The target is a bacterial DUF6922 domain-containing protein.

Target sequence: MRKNKLPEFLKKYFWDVDFEKIDEEKGALFIIHRFLDRGNDKAIRWMWRTYSKNLISEVITKRRGFSPKTANFWADLLNIDKRKVVCLQTPYLKMRQMHWPY

Starting nanobody, numbered sequentially along the chain: QVQLVESGGGLVQAGGSLRLSCAASGYTSSIVIMGWFRQAPGKEREGVAAMDVGVGFTLYADSVKGRFTISRDKGKNTVYLQMDSLKPEDTATYYCAALVSLGRGRWTHHWGQGTQVTVSS

Co-folded model of the target and the binder:
Amino acid sequence: MRKNKLPEFLKKYFWDVDFEKIDEEKGALFIIHRFLDRGNDKAIRWMWRTYSKNLISEVITKRRGFSPKTANFWADLLNIDKRKVVCLQTPYLKMRQMHWPY
Amino acid sequence: QVQLVESGGGLVQAGGSLRLSCAASGYTSSIVIMGWFRQAPGKEREGVAAMDVGVGFTLYADSVKGRFTISRDKGKNTVYLQMDSLKPEDTATYYCAALVSLGRGRWTHHWGQGTQVTVSS
Repeated sequence: MRKNKLPEFLKKYFWDVDFEKIDEEKGALFIIHRFLDRGNDKAIRWMWRTYSKNLISEVITKRRGFSPKTANFWADLLNIDKRKVVCLQTPYLKMRQMHWPY
Repeated sequence: QVQLVESGGGLVQAGGSLRLSCAASGYTSSIVIMGWFRQAPGKEREGVAAMDVGVGFTLYADSVKGRFTISRDKGKNTVYLQMDSLKPEDTATYYCAALVSLGRGRWTHHWGQGTQVTVSS
């Protein structure tokens, strides 16, 4: 078994890639983004125990695809400057409303 | 739906202690994370402490580490914030919040009404 392989119970979140090739360390930002977007309670707990506050903060700050409510909650909890959070900026909110209303 | 009721706020002198309580009721089986946030007048709301109500991971803001402790009552849906070595900078309205799983990777939030903590010199 590869040392950095994800636990099997997380496989359901990675239908669009080869799960066996996902590297926990090299794919950290991708994995964090996926779980913040669609992870259940077990995925969120695993993410939080596995990755640093700084890596999670980077994903919240820089990545697209979060609902405004989700982005705002994590920004408040992690004390992130909301002016830097992409998903809370007016151009993003406008685009999201057009393609994914709410 | 989930209801959150905070209690335990008040006036205390610097260096003192307070213990906040947050009781959750309603459909509490879907709660995954409970936490404390605070907002002082003219400032943005900030996270203080949070815990996973299942396995028990905890998270603290750097400004409160070593002084505040989040804990959970066994057999109840109540979380506590023990606040020791209080400073005037801790003065704020403290809110309890719950992160609730709706299933299928969806989440929602519930907030309490807030409880005032005032720390005087």

All structures and binding outcomes described here are computed, not measured.

## Variant 1: all three loops

The starting nanobody is the first working design, and the model cannot place it reliably on the target, so its residues have no known partners. This variant combines Ile33→Thr in CDR1, Thr58→Tyr in CDR2 and Gly105→Tyr in CDR3. It ranks lower and is set aside. Its placement is also uncertain, and no single mutation can be blamed.

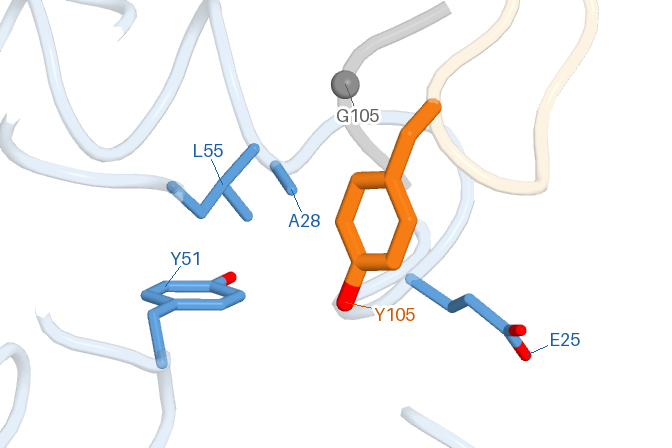
Gly105→Tyr near target Glu25, Ala28, Tyr51 and Leu55, with the old binder laid onto the new pose, the old side chain gray, the new one orange and target residues blue. Only one of the repeated predictions is pictured each time, with dashes for its possible hydrogen bonds; the text goes by what most predictions agree on, which may be fewer bonds.

## Variant 2: position 109

His109→Phe replaces a polar ring in CDR3, with no established contacts, by a hydrophobic one. The variant ranks about level with the working design and is not kept. The binding mode stays unresolved, so this says little about which ring the target prefers.

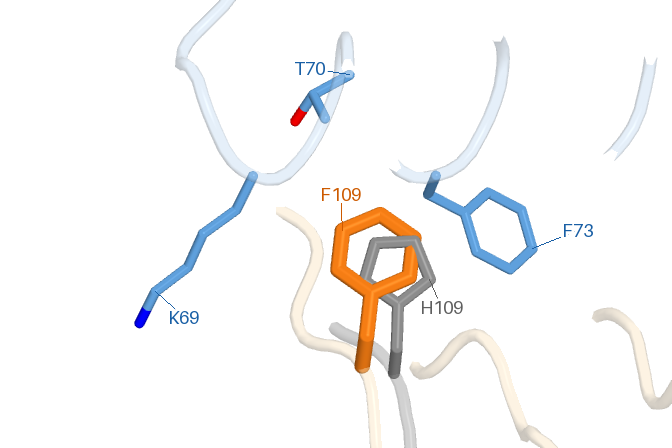
His109→Phe with target Lys69, Thr70 and Phe73.

## Variant 3: position 101

Ser101→Gly removes a small hydroxyl side chain from CDR3, again with no known partner. Expected binding is essentially unchanged, and the serine stays. Glycine allows more backbone freedom, but no clear docking position emerges.

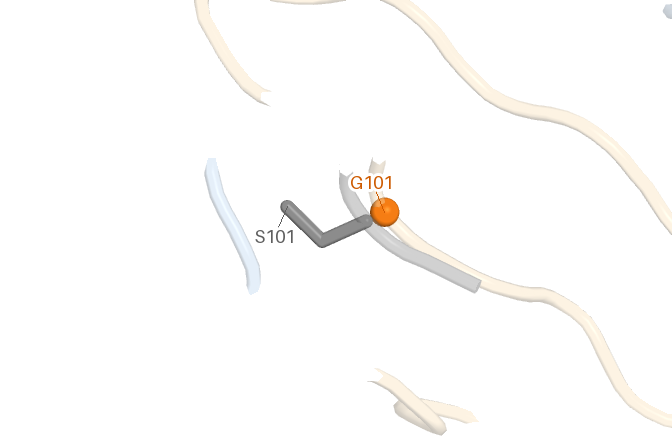
Ser101→Gly, with no target residue close enough to be drawn.

## Variant 4: position 57

In CDR2, Phe57→Ser trades a large aromatic group for a small polar one. The ranking hardly moves, and the mutation is not adopted. The ring appears dispensable at this stage, though neither residue has trustworthy contacts.

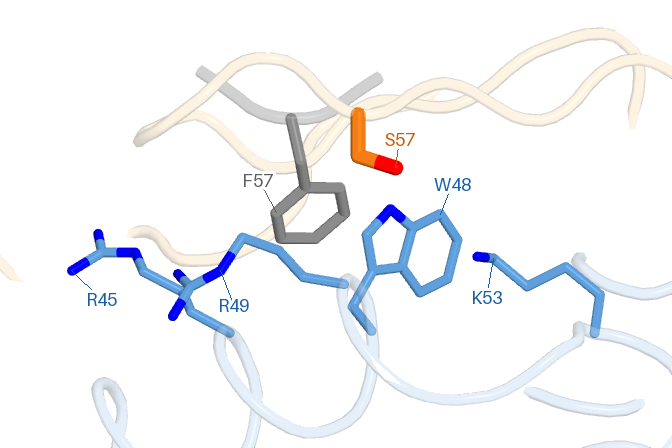
Phe57→Ser with target Arg45, Trp48, Arg49 and Lys53.

## Variant 5: position 59

Leu59→Pro alters another CDR2 residue whose partners are undetermined. This variant is expected to be a weaker binder, so leucine remains. No contacts explain the drop, but proline lacks a backbone NH and may disturb the strand leading out of the loop.

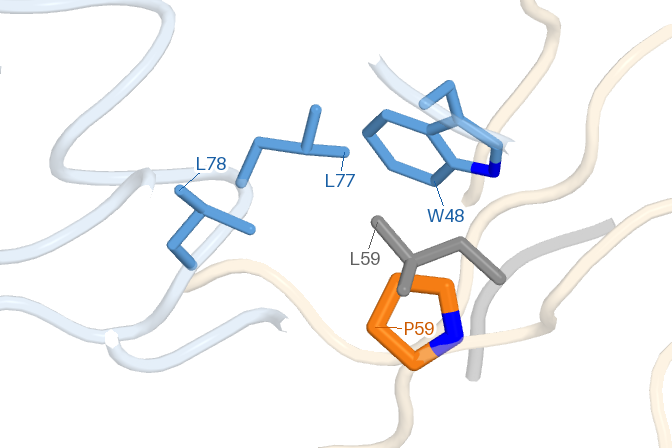
Leu59→Pro with target Trp48, Leu77 and Leu78.

## Variant 6: positions 33, 59 and 107

Ile33→Trp and Leu59→Phe enlarge side chains in the nanobody's CDR1 and CDR2, while Trp107→Ser shrinks one in CDR3. The combination ranks lower and is dropped. With the complex ill-defined before and after, the cost cannot be traced to any one change.

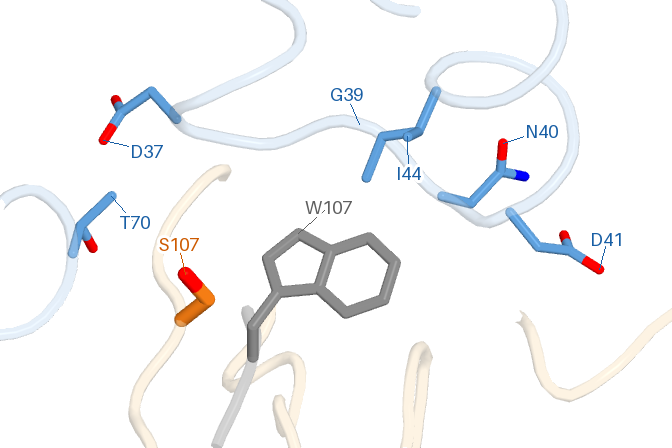
Trp107→Ser with target Asp37, Gly39, Asn40, Asp41, Ile44 and Thr70.

## Variant 7: position 33

Ile33→Leu keeps the size and hydrophobicity of this CDR1 side chain and moves its branch point. The two designs rank about equally, and isoleucine is retained. Docking is still uncertain, but the similar chemistry may be why the swap is tolerated.

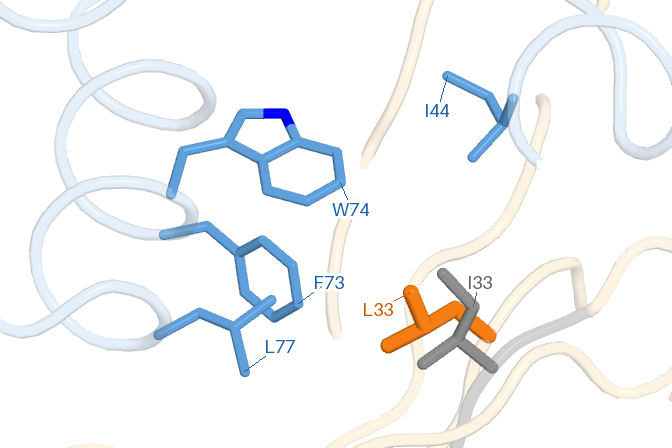
Ile33→Leu with target Ile44, Phe73, Trp74 and Leu77.

## Variant 8: positions 33, 55 and 57

Ile33→Pro in CDR1 comes with Val55→Ala and Phe57→Trp in CDR2, all at sites without assigned contacts. A weaker binder is expected, and none is carried forward. Proline could strain the backbone at position 33, although this unsettled model cannot separate the three effects.

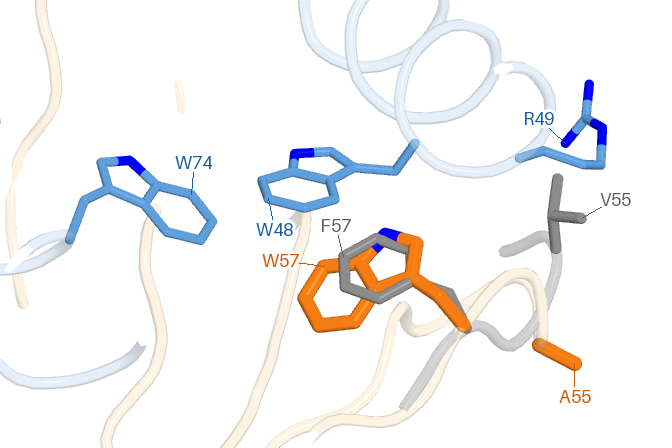
Phe57→Trp and Val55→Ala with target Trp48, Arg49 and Trp74, the old binder laid onto the new pose.

## Variant 9: position 99

Leu99→Gln puts a polar amide in place of a hydrocarbon side chain near the start of CDR3. It ranks below the working design and is discarded. There are no dependable contacts to consult, but the result suggests that this position favors a nonpolar residue.

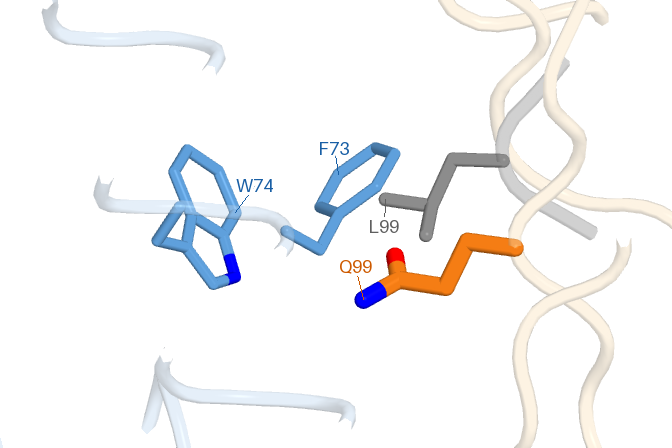
Leu99→Gln with target Phe73 and Trp74.

## Variant 10: positions 32, 57 and 104

Val32→Ala trims CDR1, Phe57→Tyr adds a hydroxyl in CDR2, and Arg104→Ser removes a positive charge from CDR3. Together they leave the ranking much the same, and the working design stands. The interface remains undefined, so each change could be harmless or their effects could cancel.

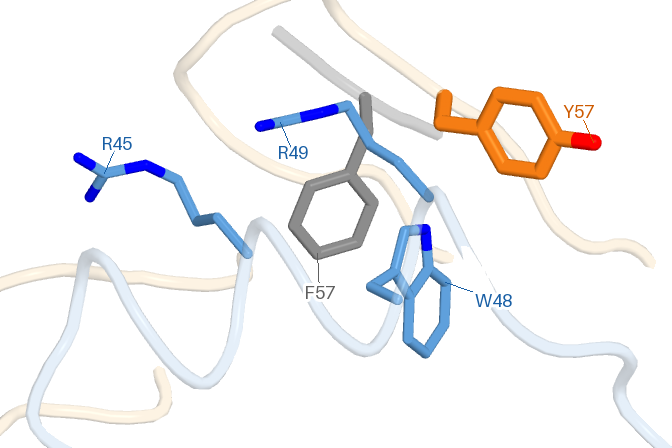
Phe57→Tyr with target Arg45, Trp48 and Arg49.

## Variant 11: position 52

Asp52→Glu lengthens an acidic CDR2 side chain whose partners are not yet known. The variant is expected to be a weaker binder and is not kept. The model offers no firm structural explanation, but since the charge is preserved, length or shape probably matters here.

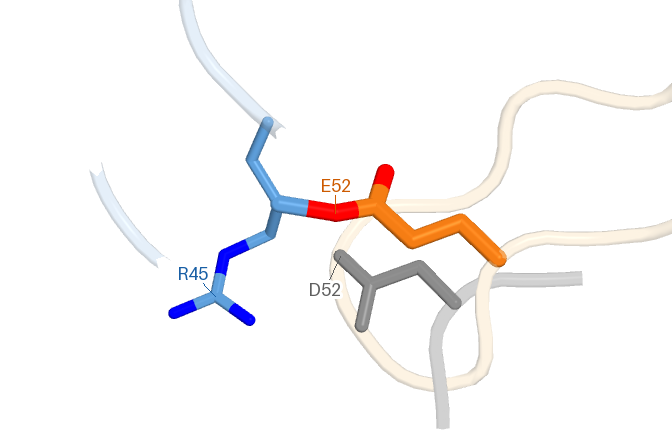
Asp52→Glu with target Arg45.

## Variant 12: positions 32, 52 and 105

Asp52→Glu returns, with Val32→Tyr in CDR1 and Gly105→Thr in CDR3. This set ranks lower and is left behind, again without a reliable binding mode. Glutamate was unfavorable alone and may account for the loss, which leaves the other two mutations hard to judge.

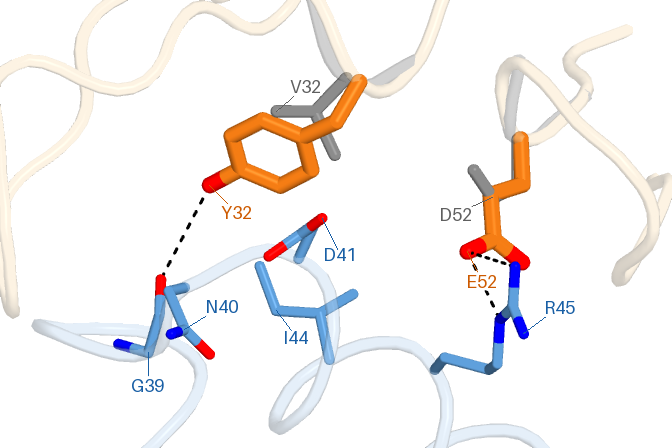
Val32→Tyr and Asp52→Glu with target Gly39, Asn40, Asp41, Ile44 and Arg45.

## Variant 13: position 107

Trp107→Pro replaces a bulky CDR3 residue, with no established partners, by a compact ring that restricts the backbone. The variant ranks higher and becomes the working design.

The nanobody now has a credible position on the target, with Pro107 just grazing target Leu36, Asp37, Arg38 and Gly39. Such light contact is unlikely to explain the gain. More plausibly, proline shapes CDR3 for docking, or removing the tryptophan clears an obstruction.

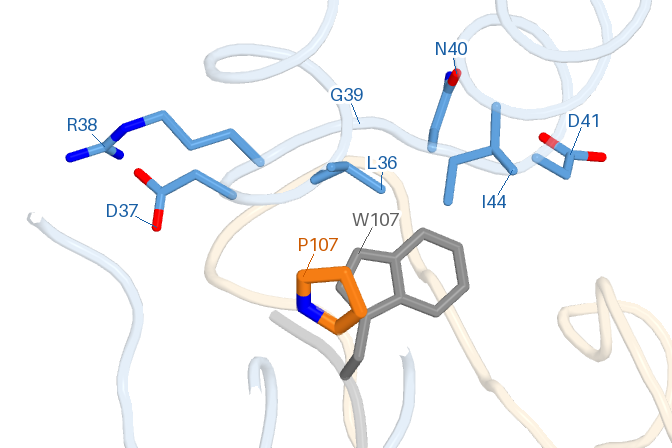
Trp107→Pro with target Leu36, Asp37, Arg38, Gly39, Asn40, Asp41 and Ile44.

## Variant 14: position 52

In the working design, the nanobody's Asp52 lies against target Arg45 and forms a salt bridge with it. Asp52→Tyr substitutes a large, neutral ring. This is expected to be a much weaker binder, and aspartate stays.

The model can no longer place the nanobody reliably. Losing the charge pair may contribute, but glutamate also ranked lower while keeping the charge. Limited room at this position would fit both results.

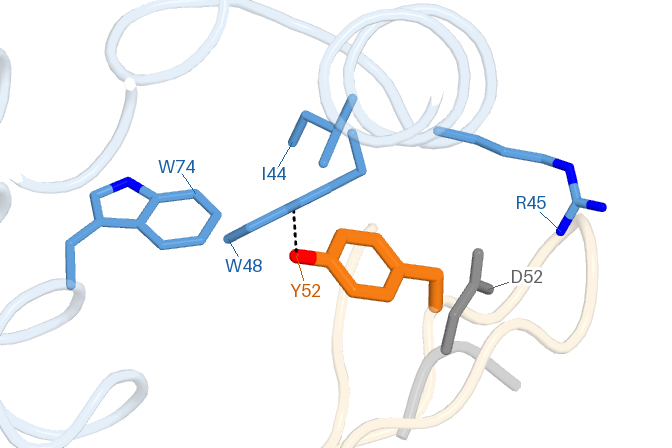
Asp52→Tyr with target Ile44, Arg45, Trp48 and Trp74.

## Variant 15: position 109

His109 in CDR3 rests against target Lys69, Thr70 and Phe73. His109→Phe is tried again, now alongside Pro107. The variant ranks far higher and takes over as the working design.

Phe109 has the same neighbors, so the gain likely comes from a better chemical match. A nonpolar ring suits the target's Phe73, the methyl of Thr70 and the hydrocarbon stem of Lys69, and it has no polar atoms that must shed water. The same mutation made no clear difference in variant 2, which suggests that it helps only once CDR3 is suitably positioned.

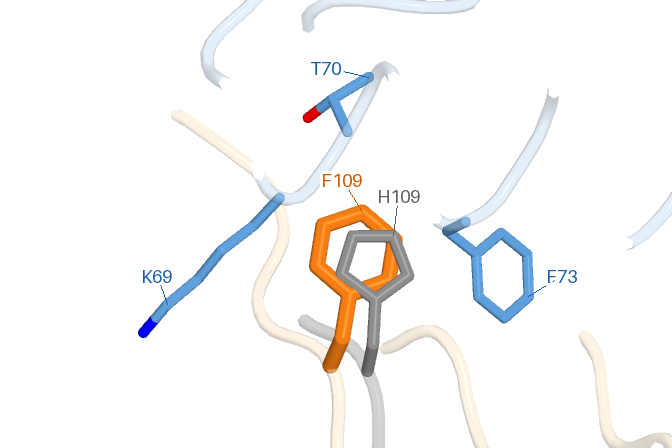
His109→Phe with target Lys69, Thr70 and Phe73.

## Variant 16: positions 32, 57 and 99

Val32→Ala, Phe57→Ser and Leu99→Val each shrink a nanobody side chain. Beforehand, Val32 contacts target Asn40, Asp41 and Ile44, Phe57 lies against target Ile44, Arg45 and Trp48, and Leu99 meets target Phe73 and Trp74. A stronger binder is expected, and all three mutations enter the working design.

Ala32 keeps target Asp41 and Ile44, and Val99 keeps both aromatic partners. Ser57 touches target Arg49 and makes a hydrogen bond, involving backbone, with target Trp48. Elsewhere, the nanobody's Ile31 gains a backbone hydrogen bond to target Arg45, and its Ile33 settles against target Ile44 and Trp48. The salt bridge from Asp52 to target Arg45 disappears, so it is evidently not essential here.

Smaller side chains may let the surfaces fit more closely. No single mutation earns the credit, and Phe57→Ser alone was neutral in the starting nanobody.

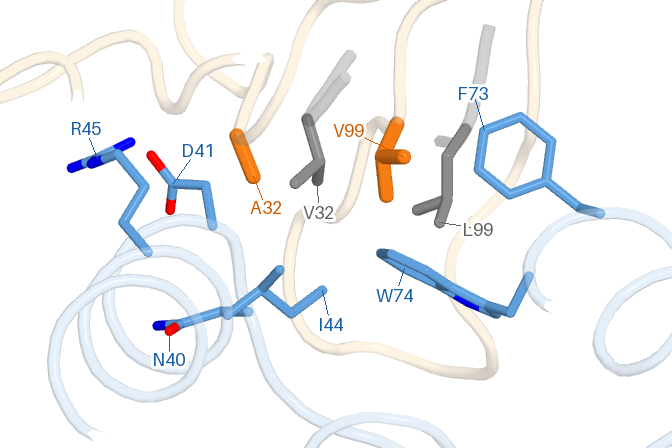
Val32→Ala and Leu99→Val with target Asn40, Asp41, Ile44, Arg45, Phe73 and Trp74.

## Variant 17: positions 32, 57 and 99

Ala32→Trp, Ser57→Tyr and Val99→Asn revisit these sites. The outgoing alanine contacts target Asp41 and Ile44, the serine target Trp48 and Arg49, and the valine target Phe73 and Trp74. The variant ranks far lower and is rejected.

The nanobody shifts on the target. Trp32 now meets target Arg45 and Trp48, Tyr57 touches target Trp48 without the hydrogen bond, and Asn99 retains only target Phe73. The nanobody also loses Ile31's hydrogen bond to target Arg45, Ile33's contact with target Ile44 and framework Phe37's contact with target Phe73. Added bulk may force the shift, and an amide at 99 probably suits its aromatic surroundings poorly, in line with the glutamine result. The individual costs cannot be separated.

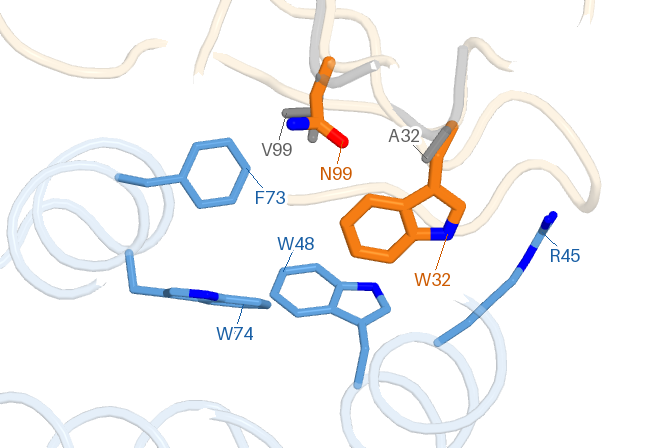
Ala32→Trp and Val99→Asn with target Arg45, Trp48, Phe73 and Trp74, the old binder laid onto the new pose.

## Variant 18: position 53

Val53 in CDR2 only brushes target Arg45, and Val53→Leu extends it by one carbon. The ranking is about the same, so valine stays. Leucine makes equally slight contact, suggesting that this position contributes little to the interface.

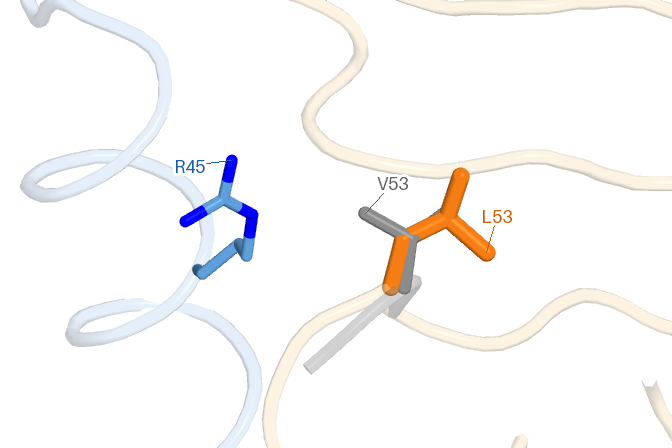
Val53→Leu with target Arg45.

## What the target wants

The best design is variant 16, which carries Val32→Ala, Phe57→Ser, Leu99→Val, Trp107→Pro and His109→Phe. It ranks far above the starting nanobody, and its interface is predicted with confidence.

Its sequence is: QVQLVESGGGLVQAGGSLRLSCAASGYTSSIAIMGWFRQAPGKEREGVAAMDVGVGSTLYADSVKGRFTISRDKGKNTVYLQMDSLKPEDTATYYCAAVVSLGRGRPTFHWGQGTQVTVSS

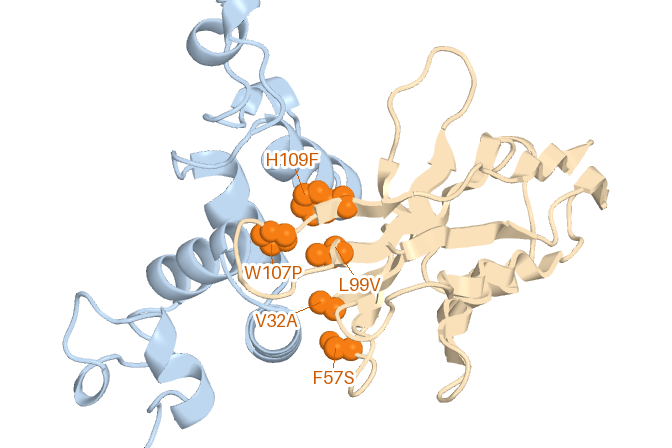
The whole final complex, with the target pale blue, the binder pale orange and side chains that differ from the start as orange spheres.

The predictions favor nonpolar side chains over the target's Phe73, Trp74 and Leu77. The nanobody covers this patch with Ile33, Ala50, Ala97, Val99 and Phe109, helped by framework Phe37 and Trp111. Phenylalanine at 109 has the strongest support from a single mutation, seen with proline already at 107. That proline lies against target Ile44 in the best design.

Along the target helix from Asp41 to Arg49, the predictions lean toward compact nanobody residues: alanine at 32, aspartate at 52 and serine at 57, though the evidence for 32 and 57 comes from combined mutations. The nanobody's Ile33 and Leu59 supply hydrophobic contact with target Trp48, and its Val55 meets target Arg49.

Polar contacts complete the modelled interface, though most were never tested alone. The nanobody's Arg106 pairs with target Asp37, and its framework Arg45 with target Asp76. Hydrogen bonds link nanobody Ile31 to target Arg45, nanobody Gly47 to target Asp76 and Asn79, and nanobody Ser101 to the backbone of target Gly39 and Asp41.

The predictions disfavor larger residues at nanobody position 52, polar amides at 99 and proline at 59. Large aromatics at 32 are also suspect, although they appear only in combinations.